# A nanobody against a bacterial putative pre-16S rRNA nuclease

The target was a putative pre-16S rRNA nuclease from bacteria. Its binding site combined an exposed strand with neighbouring helices and a short loop.

Target sequence: MQILGLDYGDKKIGLAYASAFLAEPLMVVRFERVDELFEKIKKIVTDYKIEKIVVGVSEGASAEKSMEFGYLLKDKLNLEVNFQDETLSTEEANMLSREANVSRSRRKSLEDAYAATIILQNYLDKILK

Starting nanobody, 123 residues: QVQLVETGGGLVQAGGSLRLSCAASGSISSIRAMGWFRQAPGKEREFVATIPTSGDRTYYADSVKGRFTISRDNGKNMVYLQMHSLKPEDTAIYYCAASFLRLVTDAEDVDYWGQGTQVTVSS

Predicted structure:
């Protein structure tokens, strides 16, 4: 099963990928408009034959935007979309990038992709018990 | 540190073929993808092709799709770009790239660059 993990943001998002039980950072997508972002995600869904999308959800107003985008993907791509609580995912992502001995500048740009990886991995760990 | 060394560039007539090679060495355990970018005179470095370490999903720029093939040596640190049906607009310095991300299509997401190899396609 090919699953895409997504950490939504206003101008860039992090993506993660899993084909089995282990998630890994896929890419960071930069965009100005939501329709631009949607087309980029659609291309990835097609090329990677994605069957499910897991969208990270935080608290507050940003949760609304993440859920709105998740429902857009579900409706337009006719895919299963699940939501995963991303509490603590930022701290875990920072720890992982520091352990990889990545430069401080690069850690900032990777942070979104590692956050998406943790979101997806937490989801996978729940469904595999 | 990761070191990337390109070989295989040169002069070729339009319609011809070339095969570029990139050898990676050093601390490569964190690399999740390798690929190729190119830079024509006066232009920005642009994405050409990428392949994850697993080798299971290749990805191409639209301008080269169907003409170029990226591949890697199984479980090894070699990546190749087989170029067919070359056009004068393919003339550029070709850079090997490596990334901590599995799908690297933006130069900002490249973690290591090679020094580049010149490809010149004559009319």
């Amino acid at each position: 099963m090919q699953i895409l993990g997504l950490d939504y943001g206003d101008k860039k998002i992090g993506l993660a990928y899993a084909s089995a039980f282990l998630a890994e950072p896929l890419m960071v997508v930069r965009f100005e408009r939501v329709d631009e972002l949607f087309e980029k995600i659609k291309k990835i869904v097609t090329d990677y034959k994605i069957e499910k999308i897991v969208v990270g959800v935080s608290e507050g107003a940003s949760a609304e935007k993440s859920m709105e985008f998740g429902y857009l993907l579900k409706d337009k791509l006719n895919l299963e979309v699940n939501f995963q609580d991303e509490t603590l995912s930022t701290e875990e992502a920072n720890m992982l990038s520091r352990e990889a001995n990545v430069s401080r500048s690069r850690r900032k740009s990777l942070e979104d992709a590692y956050a998406a990886t943790i979101i997806l991995q937490n989801y996978l760990d729940k469904i595999l018990k | 540190q990761v070191q990337l060394v390109e070989t295989g560039g040169g002069l070729v007539q339009a319609g011809g073929s070339l095969r570029l090679s990139c050898a990676a060495s050093g601390s490569i355990s964190s690399i999740r993808a390798m690929g190729w970018f190119r830079q024509a005179p006066g232009k920005e470095r642009e994405f050409v092709a990428t392949i994850p370490t697993s080798g299971d999903r290749t990805y191409y720029a639209d301008s080269v799709k169907g003409r170029f093939t990226i591949s890697r040596d199984n479980g090894k640190n070699m990546v190749y770009l087989q170029m067919h049906s070359l056009k004068p607009e393919d003339t550029a310095i070709y850079y090997c790239a490596a990334s901590f991300l599995r799908l690297v299509t933006d130069a900002e997401d490249v973690d290591y660059w090679g020094q580049g190899t010149q490809v010149t396609v004559s009319s």

Numbering is sequential along each chain and follows no antibody scheme. The binder's CDR3 paired its backbone with target Pro25 and Leu26, then presented acidic side chains to target Arg30 and Arg106. Each design was made from the template, meaning the best design up to that point. All structures and effects on binding were computed, and none was tested experimentally.

## CDR3 along the strand

The first design put isoleucine in place of binder Leu101, which lay against target Pro25, Leu26, Met27 and Leu110. It was predicted to bind more weakly than the starting template. Isoleucine kept only Leu26 and Met27, suggesting that branching next to the backbone fitted this hydrophobic patch less well.

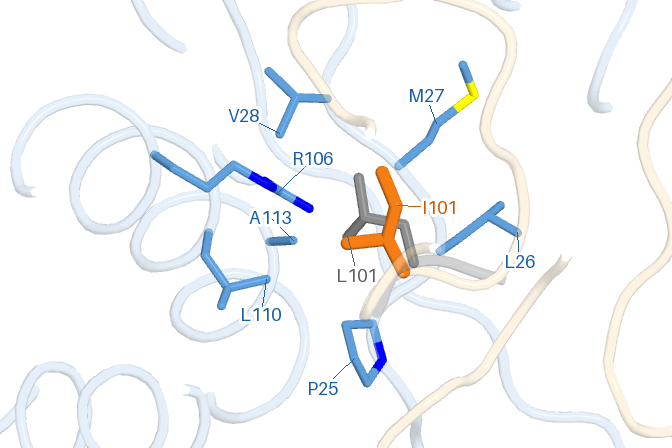
Isoleucine (orange) in place of Leu101 (gray), with target residues in blue, including Pro25, Leu26, Met27 and Leu110. The close-ups each come from a single predicted structure, whose polar contacts are dashed; the text follows the consensus of the predictions, so the two can differ.

Phenylalanine went in place of binder Asp109, which formed salt bridges with target Arg30 and Arg106 and a backbone hydrogen bond to the latter. What followed was impaired binding in the model. The ring met target Val28 and Ser109, apparently a poor exchange for those polar bonds, and binder Leu101 and Asp111 also lost some packing.

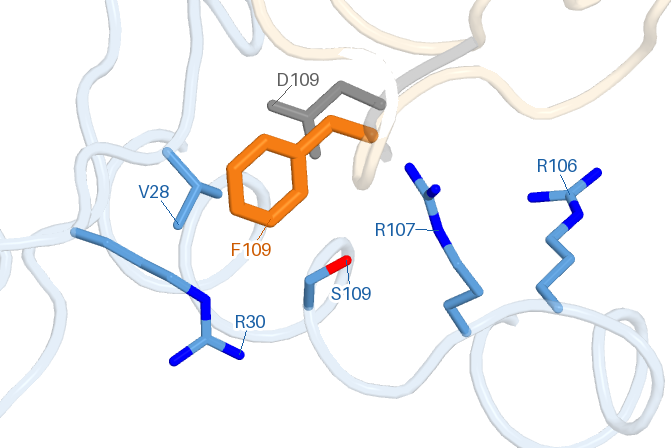
Phenylalanine in place of Asp109, with target Val28, Arg30, Arg106 and Ser109.

## CDR2 against the helix

Next came asparagine in place of binder Arg57, which rested on target Tyr48. The way I see it, this was a predicted gain for binding, and it became the template. Asparagine also rested on Tyr48, so the contacts did not explain the gain. Removing a positive charge near the target's lysines may have helped.

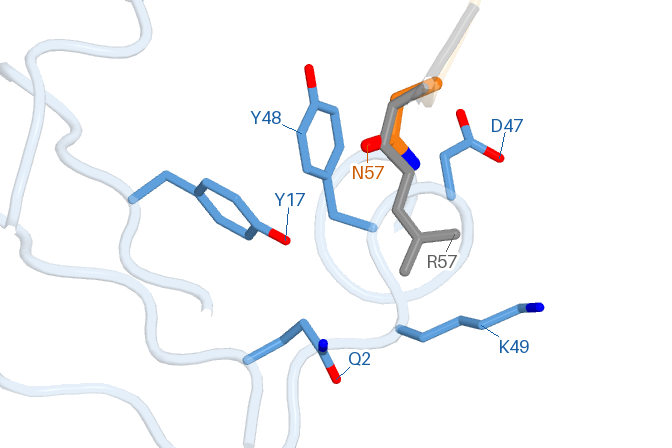
Asparagine in place of Arg57, with target Tyr17, Asp47, Tyr48 and Lys49.

## Around target Arg30 and Glu24

Serine was tried in place of binder Asp106, a salt-bridge partner of target Arg30. In the calculations, this appeared to compromise binding. Serine found no lasting contact, and binder Asp109 lost its own bridge to Arg30, so the cost may have come from unsettling the wider acidic cluster.

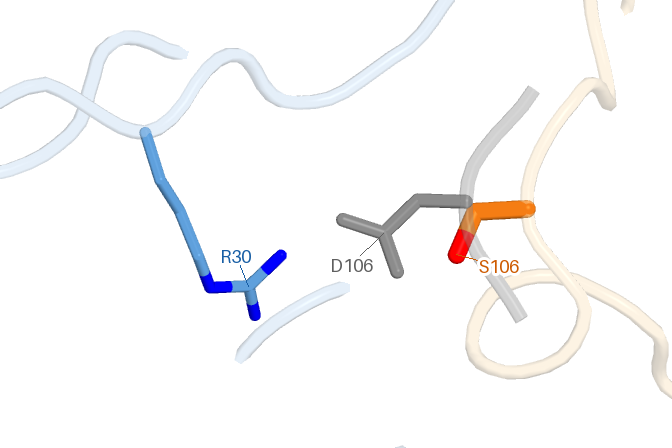
Serine in place of Asp106, with target Arg30.

Another design had leucine in place of binder Arg102. The arginine touched target Tyr17, Leu26 and Tyr48, formed a salt bridge with Glu24, and paired its backbone with Pro25 and Leu26. With leucine, the binder was predicted to grip better, and the mutation joined Asn57 in the template. The salt bridge and Tyr48 contact went, but the backbone bonds survived, and leucine nestled against Tyr17, Glu24, Pro25 and Leu26. A compact nonpolar fit probably mattered more here than the charge pair.

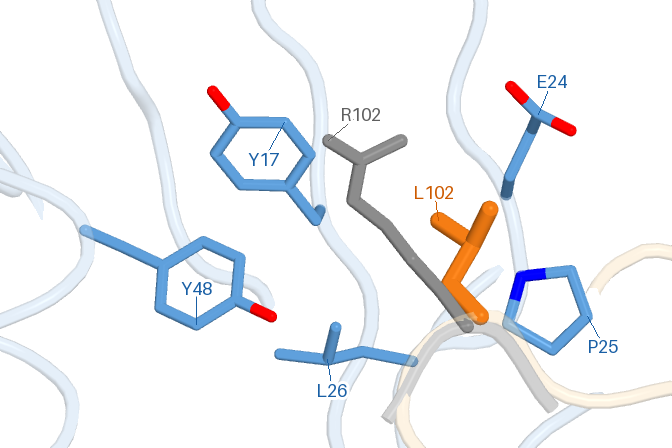
Leucine in place of Arg102, with target Tyr17, Glu24, Pro25, Leu26 and Tyr48.

In CDR1, methionine went in place of Arg32, which in this template formed a salt bridge with target Glu24, lay on Pro25 and hydrogen-bonded to Tyr114. The change decreased the binder's computed affinity. Methionine merely leaned on Glu24, and its lack of charge and hydrogen-bond donors was the likely cause.

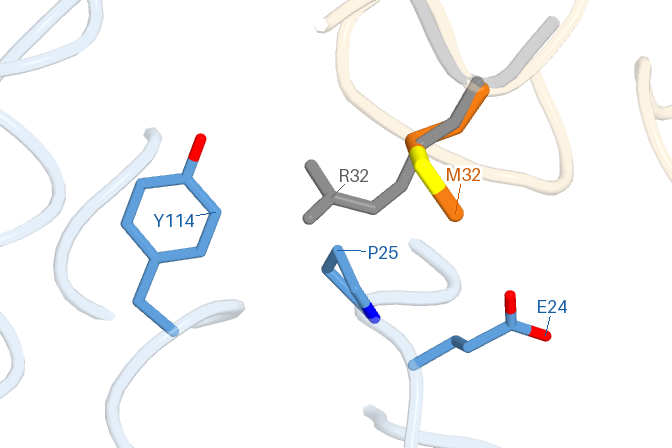
Methionine in place of Arg32, with target Glu24, Pro25 and Tyr114.

## The flanks of the CDR3 contact

Tyrosine was evaluated in place of binder Phe100, whose ring sat against target Ala100, Val102 and Leu110. This design was expected to bind about as strongly as the template, which stayed unchanged. Tyrosine kept that packing and added a hydrogen bond to the Ala100 backbone, perhaps only repaying the cost of taking its hydroxyl out of water.

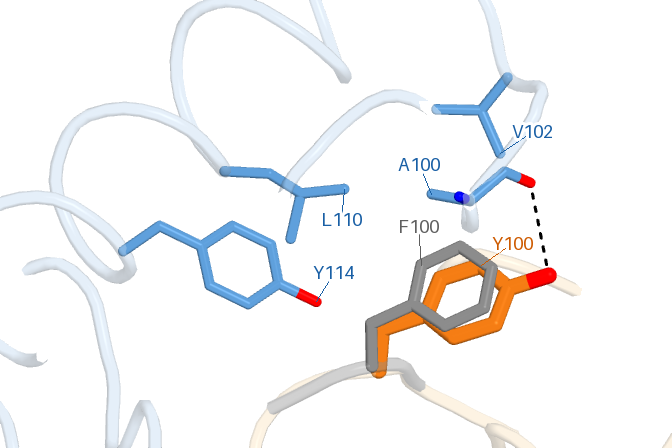
Tyrosine in place of Phe100, with target Ala100, Val102, Leu110 and Tyr114.

The binder was then given asparagine in place of Asp106, the partner of target Arg30. The prediction was no net effect, and aspartate was retained. Asparagine only grazed Arg30, so this salt bridge seemed dispensable. Unlike serine, it left the bridge from binder Asp109 to Arg30 intact, which may explain the difference.

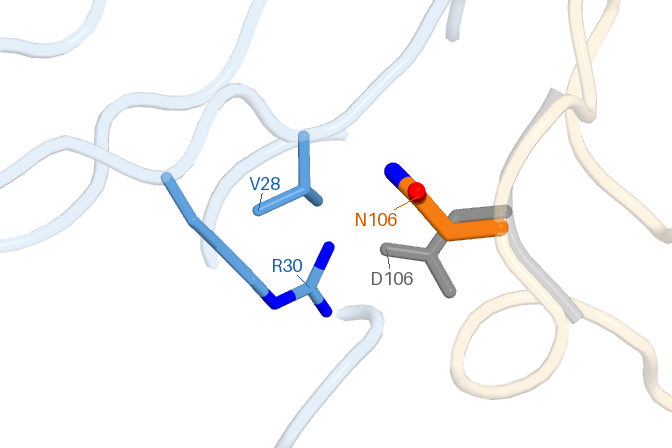
Asparagine in place of Asp106, with target Val28 and Arg30.

## The central strand and target Tyr48

Phenylalanine went in place of binder Leu103, which paired its backbone with target Leu26 and touched Leu26, Met27 and Tyr48. I read the prediction as a loss for binding. The ring preserved everything but the Tyr48 contact, hinting that a larger, flatter side chain followed this surface less closely.

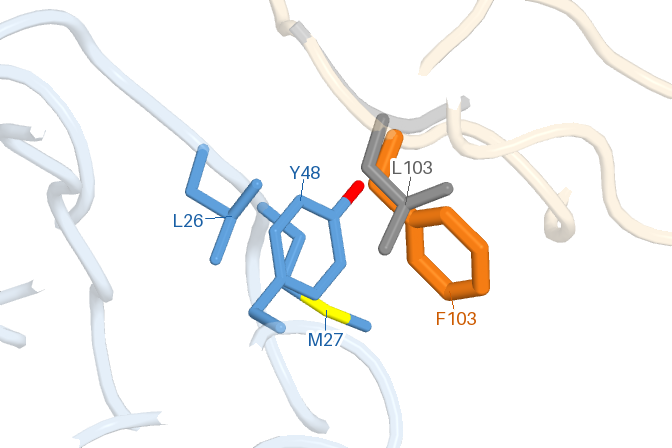
Phenylalanine in place of Leu103, with target Leu26, Met27 and Tyr48.

The next design put proline in place of the same Leu103, with its backbone bond to target Leu26. In the modelling, this appeared to compromise binding severely, and the binder could not be placed reliably. Proline has no amide hydrogen and restricts the backbone, so it plausibly disrupted the strand pairing.

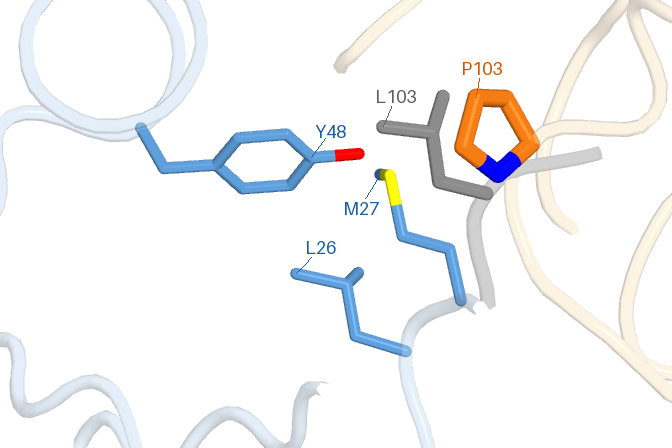
Proline in place of Leu103, with target Leu26, Met27 and Tyr48.

Asparagine was put in place of binder Leu101, by now in contact with target Pro25, Met27 and Leu110. With this mutation, the predicted grip was far worse. No trustworthy arrangement of the complex emerged, but a polar amide would probably be poorly satisfied among those nonpolar neighbours.

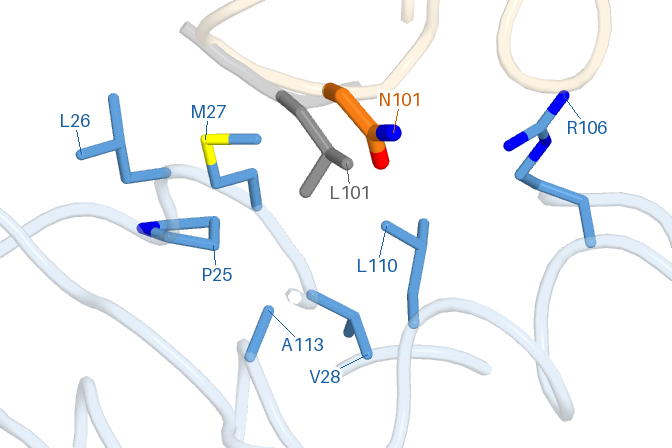
Asparagine in place of Leu101, with target Pro25, Met27 and Leu110.

Tyrosine went in place of binder Leu102, which lay against target Tyr17, Glu24, Pro25 and Leu26. The change lowered the predicted affinity. Tyrosine gained a hydrogen bond to Glu24 but lost Tyr17 and Pro25, including the backbone bond to Pro25. Like arginine, it may have been too long to settle as leucine did.

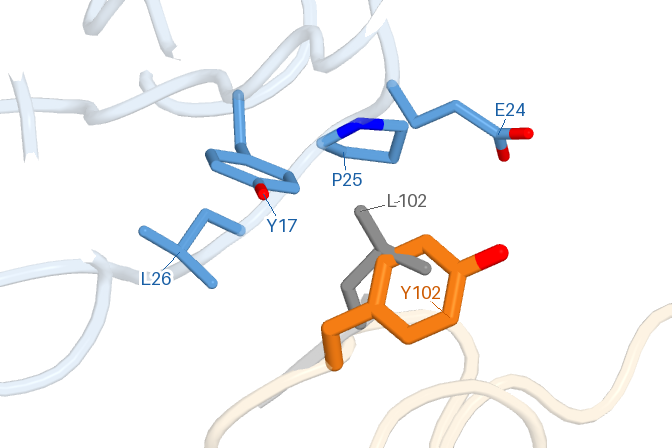
Tyrosine in place of Leu102, with target Tyr17, Glu24, Pro25 and Leu26.

Phenylalanine was evaluated in place of binder Asn57, which touched target Tyr48. This design was modelled to bind about as well as the template, so asparagine stayed. The ring also touched Tyr48. That such different neutral residues performed alike suggested that the earlier gain came from removing arginine.

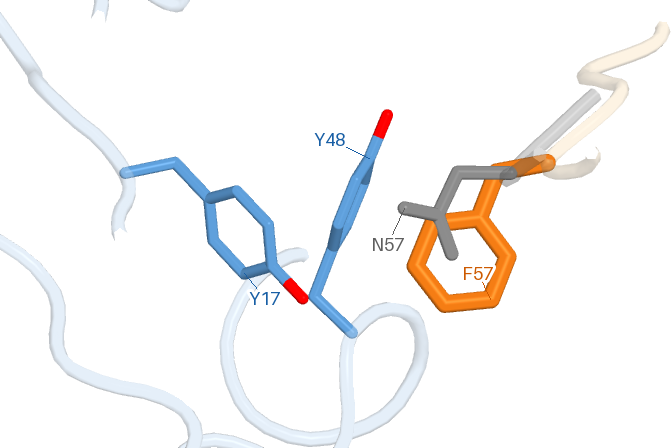
Phenylalanine in place of Asn57, with target Tyr17 and Tyr48.

The binder next received alanine in place of Leu101, the residue between target Pro25, Met27 and Leu110. A large impairment of predicted binding followed, with no dependable model of the contacts. A methyl group presumably could not fill the space, and together with isoleucine and asparagine it implied a need for leucine's size, shape and hydrophobicity.

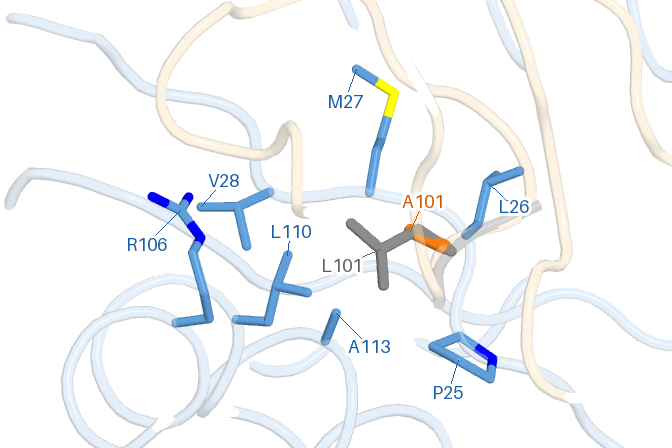
Alanine in place of Leu101, with target Pro25, Met27 and Leu110.

## The charged rim

Leucine was tried in place of binder Asp109, which bridged target Arg30 and Arg106. To my eye, this was a heavy loss in predicted binding. The complex was too uncertain to read contacts from, but as with phenylalanine, a nonpolar side chain probably could not replace a carboxylate between arginines.

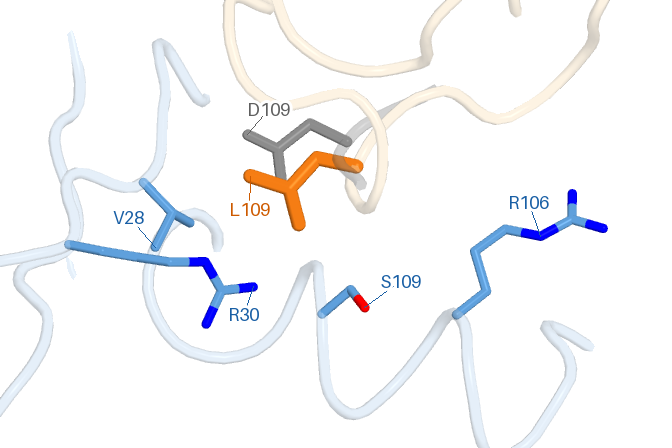
Leucine in place of Asp109, with target Val28, Arg30, Arg106 and Ser109.

Histidine went in place of binder Arg32, which engaged target Glu24, Pro25 and Tyr114. By the calculations, this appeared to weaken binding. Histidine only brushed Glu24 and Pro25. Shorter and mostly uncharged, it likely shared methionine's inability to reproduce arginine's polar bonds.

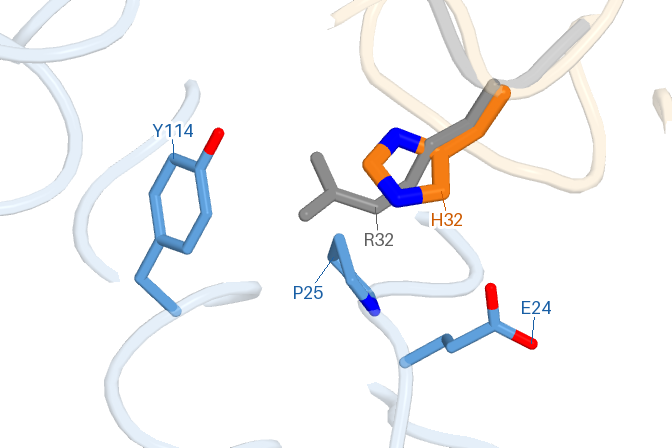
Histidine in place of Arg32, with target Glu24, Pro25 and Tyr114.

## The whole interface

The best design carried asparagine in place of Arg57 and leucine in place of Arg102. It was predicted to bind better than the starting nanobody, with moderate confidence in the modelled interface.

Final sequence: QVQLVETGGGLVQAGGSLRLSCAASGSISSIRAMGWFRQAPGKEREFVATIPTSGDNTYYADSVKGRFTISRDNGKNMVYLQMHSLKPEDTAIYYCAASFLLLVTDAEDVDYWGQGTQVTVSS

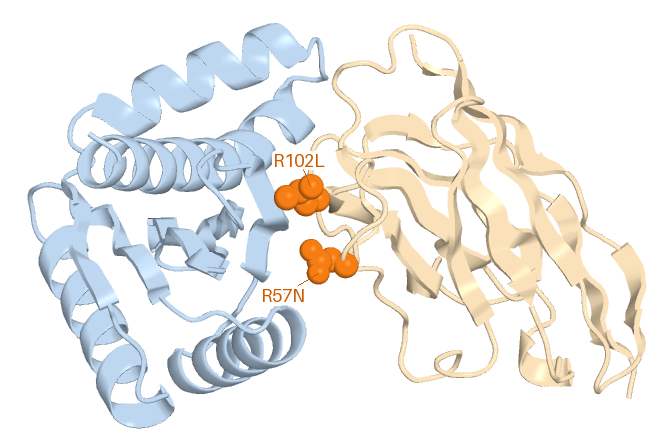
The final complex, with the target in pale blue, the binder in pale orange, and the Asn57 and Leu102 side chains as orange spheres.

The predictions favored a CDR3 with leucines at 101, 102 and 103 and a backbone paired with target Pro25 and Leu26. Around that core, they favored binder Asp109 between target Arg30 and Arg106, and binder Arg32 reaching target Glu24 and Tyr114. The binder had more freedom elsewhere: phenylalanine or tyrosine at 100, aspartate or asparagine at 106, and asparagine or phenylalanine at 57.

They argued most strongly against a small or polar residue at 101, proline at 103 and leucine at 109. Also disfavored were isoleucine at 101, the aromatic rings tried at 102, 103 and 109, serine at 106, methionine or histidine at 32, and arginine at 57 or 102.